Editing a nanobody against a Lysobacter addiction module protein

The target, an addiction module protein from Lysobacter (possibly one domain of it): MSYFNTLPNAADPHLLTAIIRTAKEECEHATWEELEPVLAEAWEDLRGADEPSWDLVVDEIQQASLATARNEPN

The starting nanobody, numbered sequentially along its chain: QVQLQESGGGSVQAGGSLKLSCAASGRGFRLYNMGWFRQAPGQDREFVATIRILGITNYADSVKGRFTISRDNAKNTGYLQMNSLKPEDTAVYYCAAFRRDAETREVILEYWGQGTQVTVSS

The predicted pose of the binder on its target:
């Protein structure tokens, strides 16, 4: 029996912003393939019941996380 | 694979404080959830605290307000600050790094340290 199955949930009202910020930061250290399942876990742990599942937001989150390139320094 | 090593355990009197450390080896520790669990003799291992990749913390009711979990990803190290210790906090404390499948919620990766003894005398 896994000790982790009874861990409490903790809703975070800033979840979308936090996920995108983390994705931008962690893409310097990991590929999207490595990172995406970690973000999915965090999203499903922390989203409210009325918020969309990961499958419905992942493309938008990936796009927003890659959009950092628009603000490249000169 | 991730390897974990706890340190900082020992004996203290009730009301005292200890800080546990959990040093991780290997790249990628920062992508794992980290937790502290404890086991007293004759008891099942129980949840104490977790800190997730986003920095969100959770605590067992029995330790809220007294214990603080933290991590330093640059050092690949997690911490458990334990204040106002009670004899019932006496246990072997285990550091864990883990991930769960987002859909099934089953643990798909888990690594444990060897444990560090904490003994609190009345």
């Amino acid at each position: 029996m896994s000790y982790f199955n009874t861990l409490p949930n903790a809703a975070d009202p800033h979840l979308l912003t936090a996920i995108i910020r983390t994705a931008k930061e962690e893409c310097e250290h990991a590929t999207w393939e490595e990172l995406e399942p970690v973000l999915a876990e965090a999203w499903e742990d922390l989203r409210g019941a009325d918020e969309p599942s990961w499958d419905l937001v992942v493309d938008e989150i990936q796009q927003a996380s890659l959009a950092t390139a628009r603000n490249e320094p000169n | 694979q991730v390897q974990l090593q706890e340190s900082g355990g020992g004996s203290v009197q009730a009301g005292g404080s200890l800080k546990l450390s959990c040093a991780a080896s290997g790249r990628g520790f920062r992508l794992y959830n980290m937790g502290w669990f404890r086991q007293a003799p004759g008891q099942d291992r129980e949840f104490v605290a977790t800190i997730r990749i986003l920095g969100i913390t959770n605590y067992a009711d029995s330790v809220k307000g007294r214990f603080t979990i933290s991590r330093d990803n640059a050092k690949n190290t997690g911490y458990l600050q334990m204040n106002s210790l009670k004899p019932e906090d006496t246990a072997v404390y285990y550091c864990a790094a883990f991930r769960r499948d987002a859909e099934t919620r089953e643990v798909i990766l888990e690594y444990w340290g060897q444990g560090t003894q904490v003994t609190v005398s009345s």

Nothing was measured in a lab, and every structure and effect described here is a computed prediction.

The first variant was R30T + L54Q + N58W + R105K. The binder's R30, in CDR1, formed a salt bridge with the target's E26. In CDR2, L54 lay against the target's A18, I19, T22 and A42, and N58 against its P8, while R105 in CDR3 only grazed the surface. The predicted effect was strongly negative, and no reliable pose emerged. Losing a salt bridge and putting a polar amide on a greasy patch were both plausible costs, but neither was tested separately here.

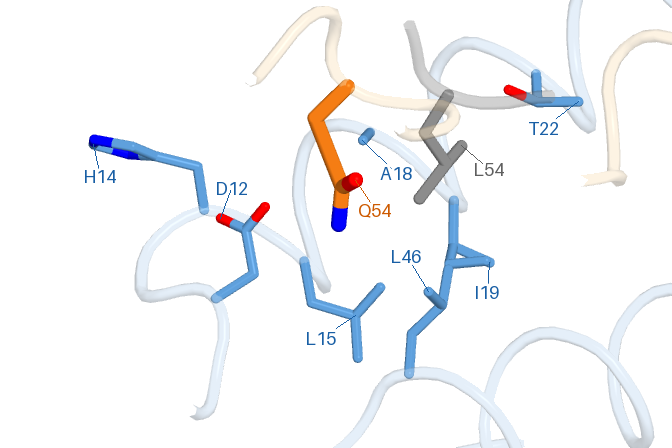
L54Q near the target's A18, I19 and T22, with the old side chain in gray, the new one in orange and target residues in blue. Throughout, dashed lines are the polar contacts of just the one model drawn; some don't hold up in repeat predictions, and the text doesn't count them.

The starting design remained the current lead, and next received R100→K in CDR3. The arginine rested on the target's E41, hydrogen-bonded to it through the backbone, and paired with its D45. Predicted binding was essentially unchanged. Lysine kept the E41 contacts and traded the salt bridge for packing and a hydrogen bond at the target's F4, apparently an even exchange.

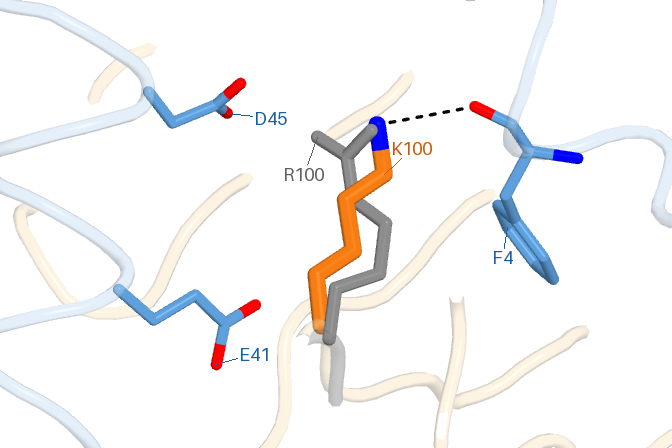
R100K with the target's F4, E41 and D45.

R99→N shortened the neighboring CDR3 arginine, which leaned on the target's V38. This variant was predicted to bind more weakly, and its placement was uncertain. Asparagine probably lacked the reach to cover V38, and it also gave up a positive charge beside an acidic helix.

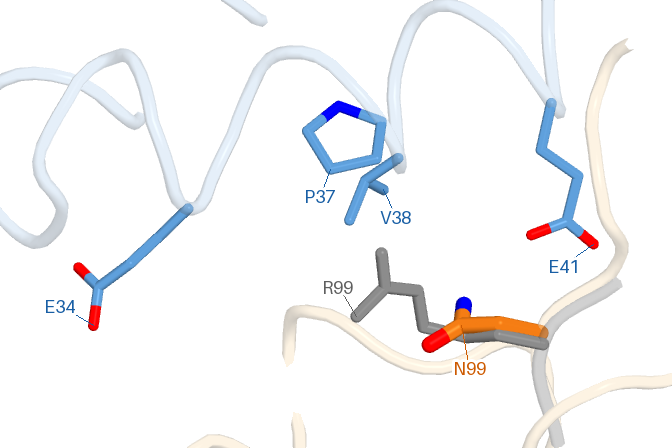
R99N, laid onto the earlier pose, with the target's E34, P37, V38 and E41.

In CDR1, N33→H replaced an amide that hydrogen-bonded to the target's E41. The calculation disfavored it and gave no dependable pose. Histidine can donate a hydrogen bond too, but its bulkier ring may not have fitted the same geometry.

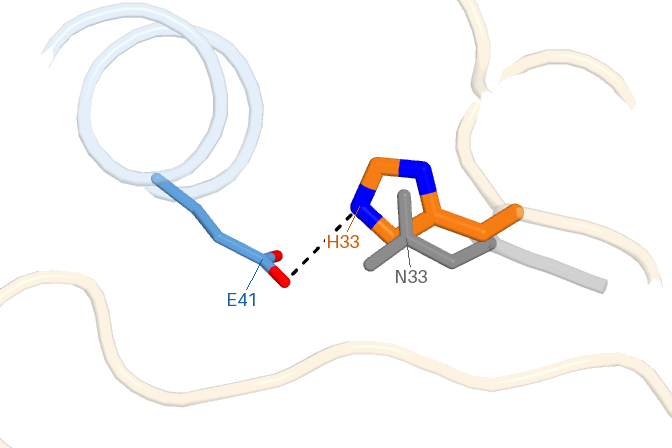
N33H with the target's E41.

Then came R30→H + R52→W + I56→T + N58→H. Besides the contacts of R30 and N58, this involved CDR2's R52, which bonded to the backbone of the target's P8 and lay against its D45, and I56, which touched its D12 and L46. The set was expected to reduce affinity. With no trustworthy pose and so many simultaneous changes, no single edit could be blamed.

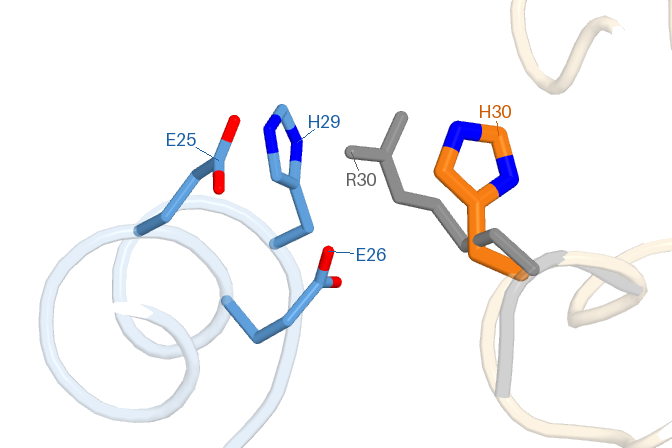
R30H, laid onto the earlier pose, with the target's E25, E26 and H29.

L31→E put an acid in place of a CDR1 leucine that packed against the target's E26. Predicted binding became much weaker, and the complex had no convincing arrangement. The likely trouble was a negative charge next to E26, together with the loss of a nonpolar surface.

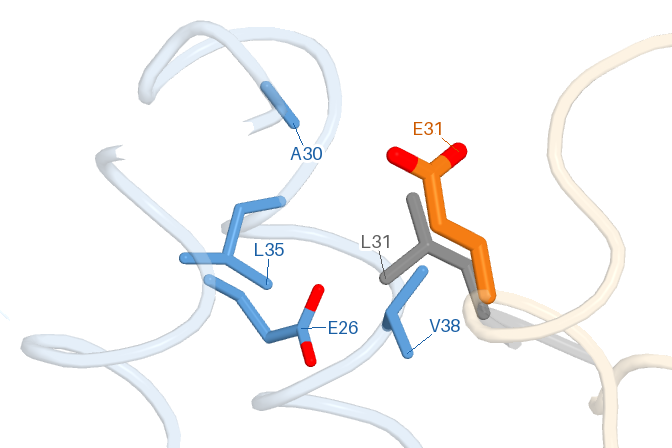
L31E, laid onto the earlier pose, with the target's E26, A30, L35 and V38.

V107→L enlarged a CDR3 residue that touched the target's F4. The predicted effect was neutral. Leucine made no lasting contact, and the binder's framework residues F37 and R45 let go of the target's N-terminal segment, while its R27 gained a salt bridge to the target's E34. Those N-terminal contacts seemed replaceable.

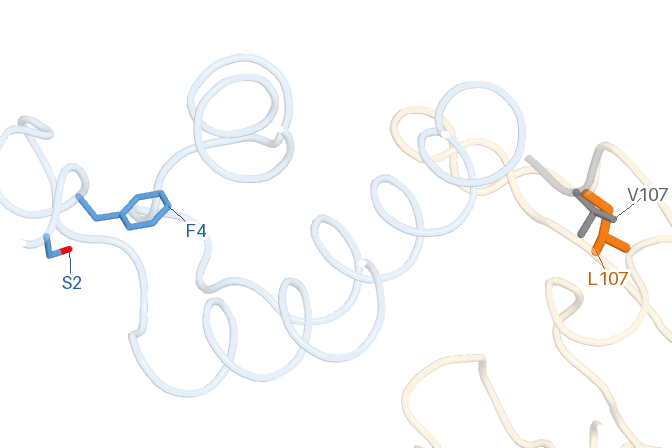
V107L with the target's S2 and F4.

R30→L changed only the arginine that paired with the target's E26. It was predicted to weaken binding, and no firm pose was found. Leucine cannot form a salt bridge, which suggested that the charge mattered, in keeping with the two earlier variants that removed this arginine.

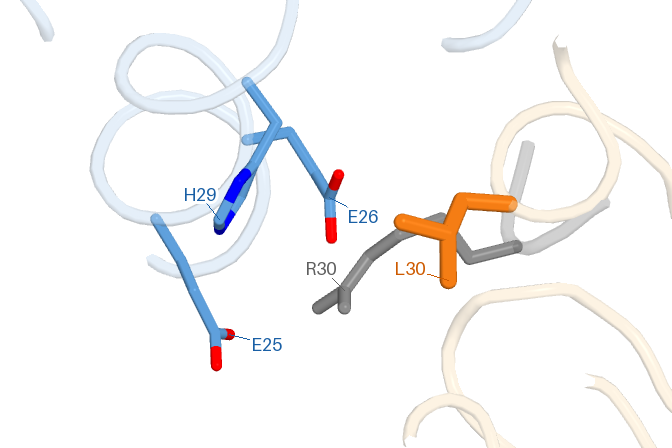
R30L, laid onto the earlier pose, with the target's E25, E26 and H29.

N58→F placed an aromatic ring where asparagine had met the target's P8. The calculation showed no real preference. The ring found no steady partner, and the binder's T50 lost the target's L7, while its R27 and R105 picked up the target's E34 and E44. Position 58 appeared to contribute little in this design.

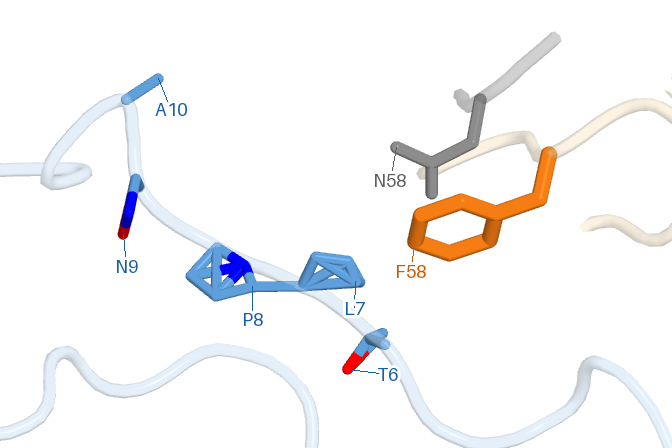
N58F with the target's T6, L7, P8 and N9.

R52→I, still on the starting design, removed the arginine that bonded to the backbone of the target's P8 and rested on its D45. The predicted effect was positive, and this variant became the current lead. Isoleucine packed on P8, as did the binder's I56, which left the target's L46. The binder's F47 and N58 gained contacts with the target's T6. A compact nonpolar side chain may have let this loop of the target settle more comfortably against CDR2.

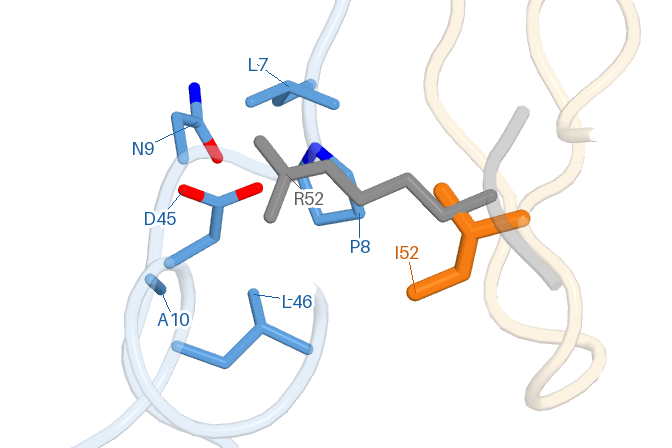
R52I with the target's L7, P8, D45 and L46.

R100→K was tried again on this new background, where the arginine touched the target's F4 and E41 and paired with its D45. Expected affinity stayed about level, so the edit was not kept. Lysine preserved the E41 contacts and the salt bridge, although the binder's recently gained contacts at T6, and that of I56 with P8, disappeared. Either basic residue seemed to serve.

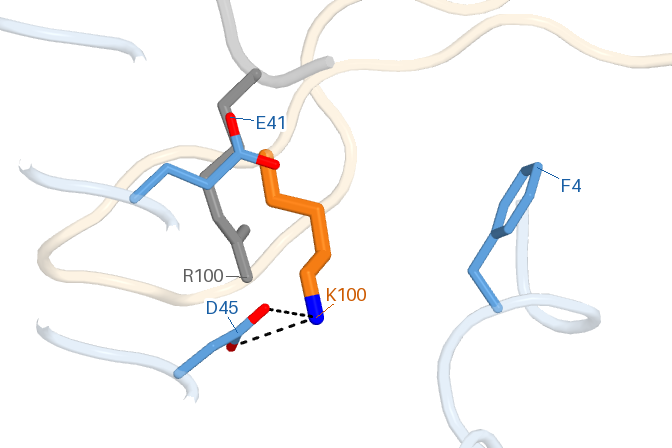
R100K with the target's F4, E41 and D45.

I56→W swapped the CDR2 isoleucine, now touching only the target's P8, for a large aromatic residue. The variant was predicted to bind more tightly and took over as the current lead, carrying R52→I with it. Tryptophan spread across the target's D12, H14, L15, A18 and L46, and the binder's R99 gained a hydrogen bond to the backbone of the target's P37. The broad ring probably covered a largely nonpolar patch that isoleucine was too small to fill.

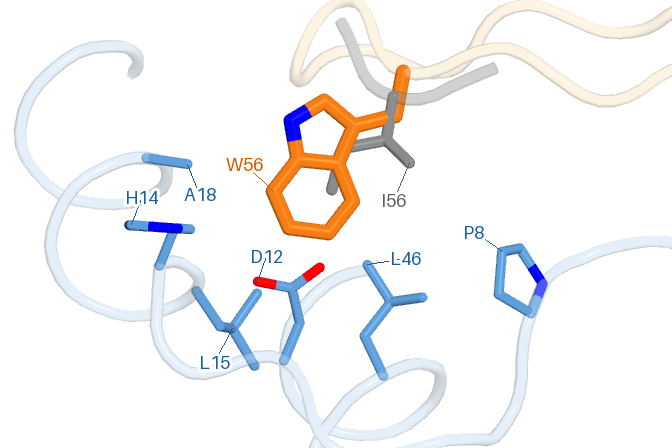
I56W with the target's D12, H14, L15, A18 and L46.

A102→K lengthened a CDR3 alanine that sat against the target's A40 and E44. It made little difference to predicted binding, and the current lead stayed. Lysine kept that packing and reached the target's W54, but formed no salt bridge despite the acids nearby, which may be why the charge added nothing evident.

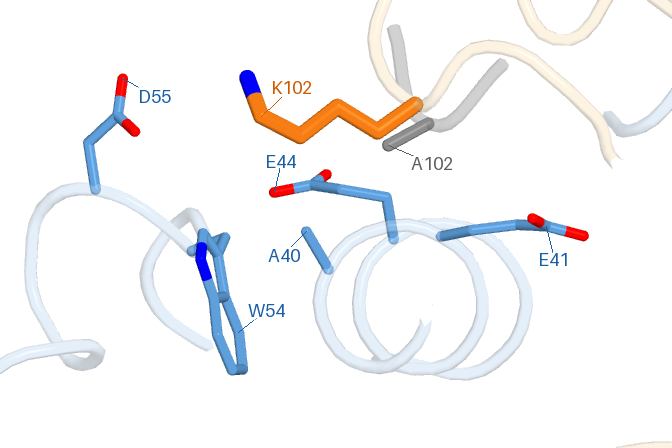
A102K with the target's A40, E44, W54 and D55.

The next variant combined T57→P + Y59→L + R100→K + A102→K. The binder's T57 and Y59, in CDR2, had no stable contact with the target. R100 was now engaged with the target's F4 and E41, and A102 with its A40 and E44. Together the edits were expected to enhance affinity, and all four entered the current lead.

K100 formed a salt bridge with the target's D45, K102 kept alanine's packing, and P57 and L59 stayed out of contact. The binder's R30 gained a hydrogen bond to the target's H29, while its N33 lost E41 and its F37 lost Y3 and F4. Each lysine had been neutral alone, so the gain may have come from the combination or from a change in CDR2's shape. The contacts did not settle which.

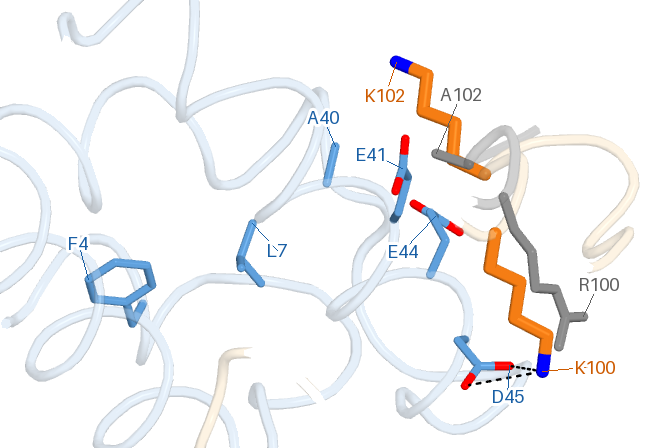
R100K and A102K with the target's A40, E41, E44 and D45.

R99→T removed an arginine that by now packed against the target's E41 and formed a salt bridge with it. The predicted effect was negative. Threonine made no steady contact, and new packing by the binder's K100 and R105 evidently did not compensate. As with asparagine earlier, a short, uncharged side chain seemed a poor match for this acidic helix.

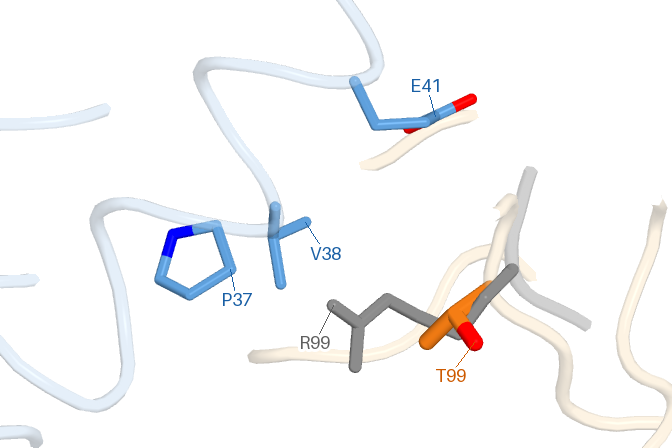
R99T with the target's P37, V38 and E41.

W56→K exchanged the ring lying over the target's H14, L15, A18 and L46 for a flexible, charged chain. The calculation strongly disfavored it. Of those partners lysine kept only L46, supporting the idea that this patch rewarded broad nonpolar coverage.

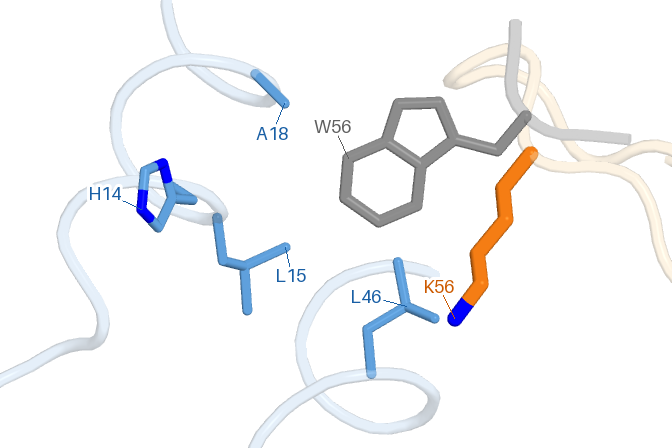
W56K with the target's H14, L15, A18 and L46.

I53→L moved a branch point in the CDR2 residue that packed on the target's T22 and V38. Binding was predicted to be weaker. Leucine kept both partners and added the target's E26, but the pose shifted, and the binder's R30 and K100 lost their packing on E26 and D45, respectively. Isoleucine's particular shape may have helped seat the whole nanobody.

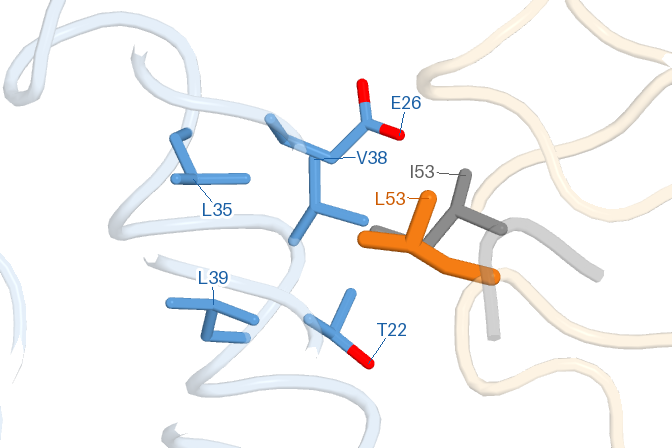
I53L with the target's T22, E26 and V38.

L31→H altered the CDR1 leucine, which in the current lead rested on the target's A30 and L35. This was expected to reduce affinity sharply, and the pose could not be assigned with confidence. Like glutamate before it, histidine was probably too polar for a spot suited to an aliphatic side chain.

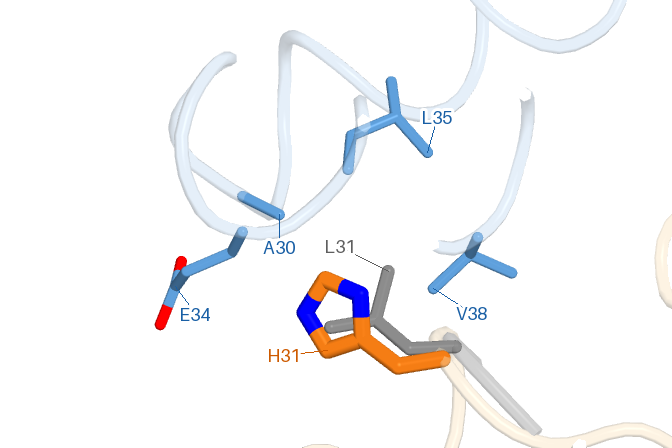
L31H, laid onto the earlier pose, with the target's A30, L35 and V38.

R105→P took away a CDR3 hydrogen bond to the backbone of the target's E44. Predicted binding hardly moved, and the edit was not adopted. Proline had no persistent contact. The binder's K100 and K102 gained packing on the target's E41 and P37, while other contacts, including the R99 salt bridge, were lost. The hydrogen bond looked dispensable.

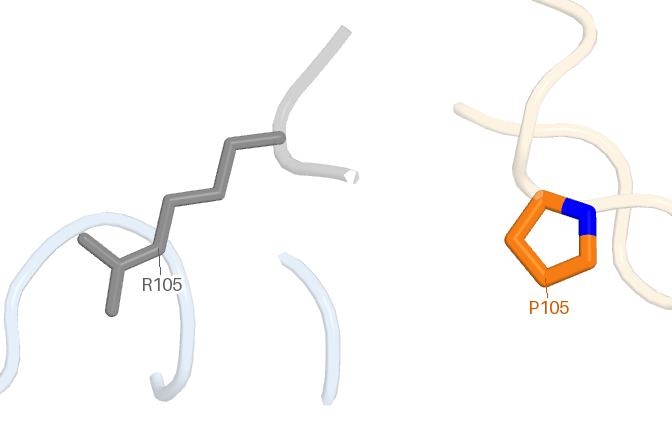
R105P, with the old binder laid onto the new pose and no target residue close enough to be drawn.

The best design overall carried R52→I + I56→W + T57→P + Y59→L + R100→K + A102→K. It was predicted to bind far more tightly than the start, though its modelled interface was only moderately confident.

Its sequence: QVQLQESGGGSVQAGGSLKLSCAASGRGFRLYNMGWFRQAPGQDREFVATIIILGWPNLADSVKGRFTISRDNAKNTGYLQMNSLKPEDTAVYYCAAFRKDKETREVILEYWGQGTQVTVSS

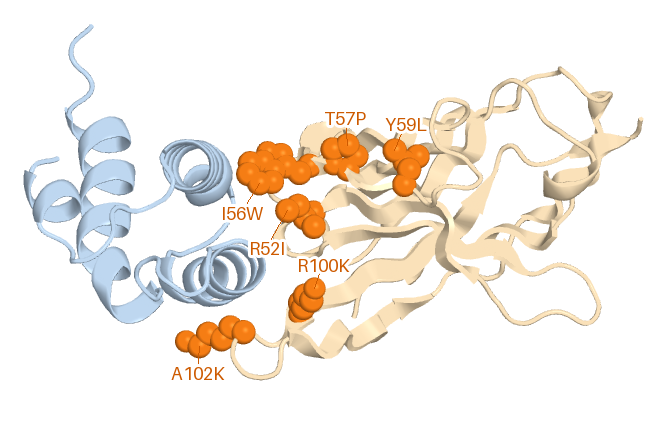
The final complex, with the target in pale blue, the binder in pale orange and the side chains that differ from the start as orange spheres.

For this target, the predictions favor nonpolar coverage of the helices, flanked by positive charges. On the binder, that means a large aromatic residue at 56 over the target's H14, L15, A18 and L46, isoleucine at 53 against T22 and V38, and leucine at 31 against A30 and L35. The binder's L54 covers the target's A18, I19, T22 and A42, although it was never edited alone. Isoleucine is preferred to arginine at 52.

The acidic surface is best met, in these models, by the binder's R30 at the target's E26, R99 at E41, and either lysine or arginine at 100 near D45. Binder positions 58, 102, 105 and 107 tolerated the single edits tried. The predictions argue against polar or charged residues at 31, lysine at 56, leucine at 53, histidine at 33, and giving up the arginines at 30 and 99.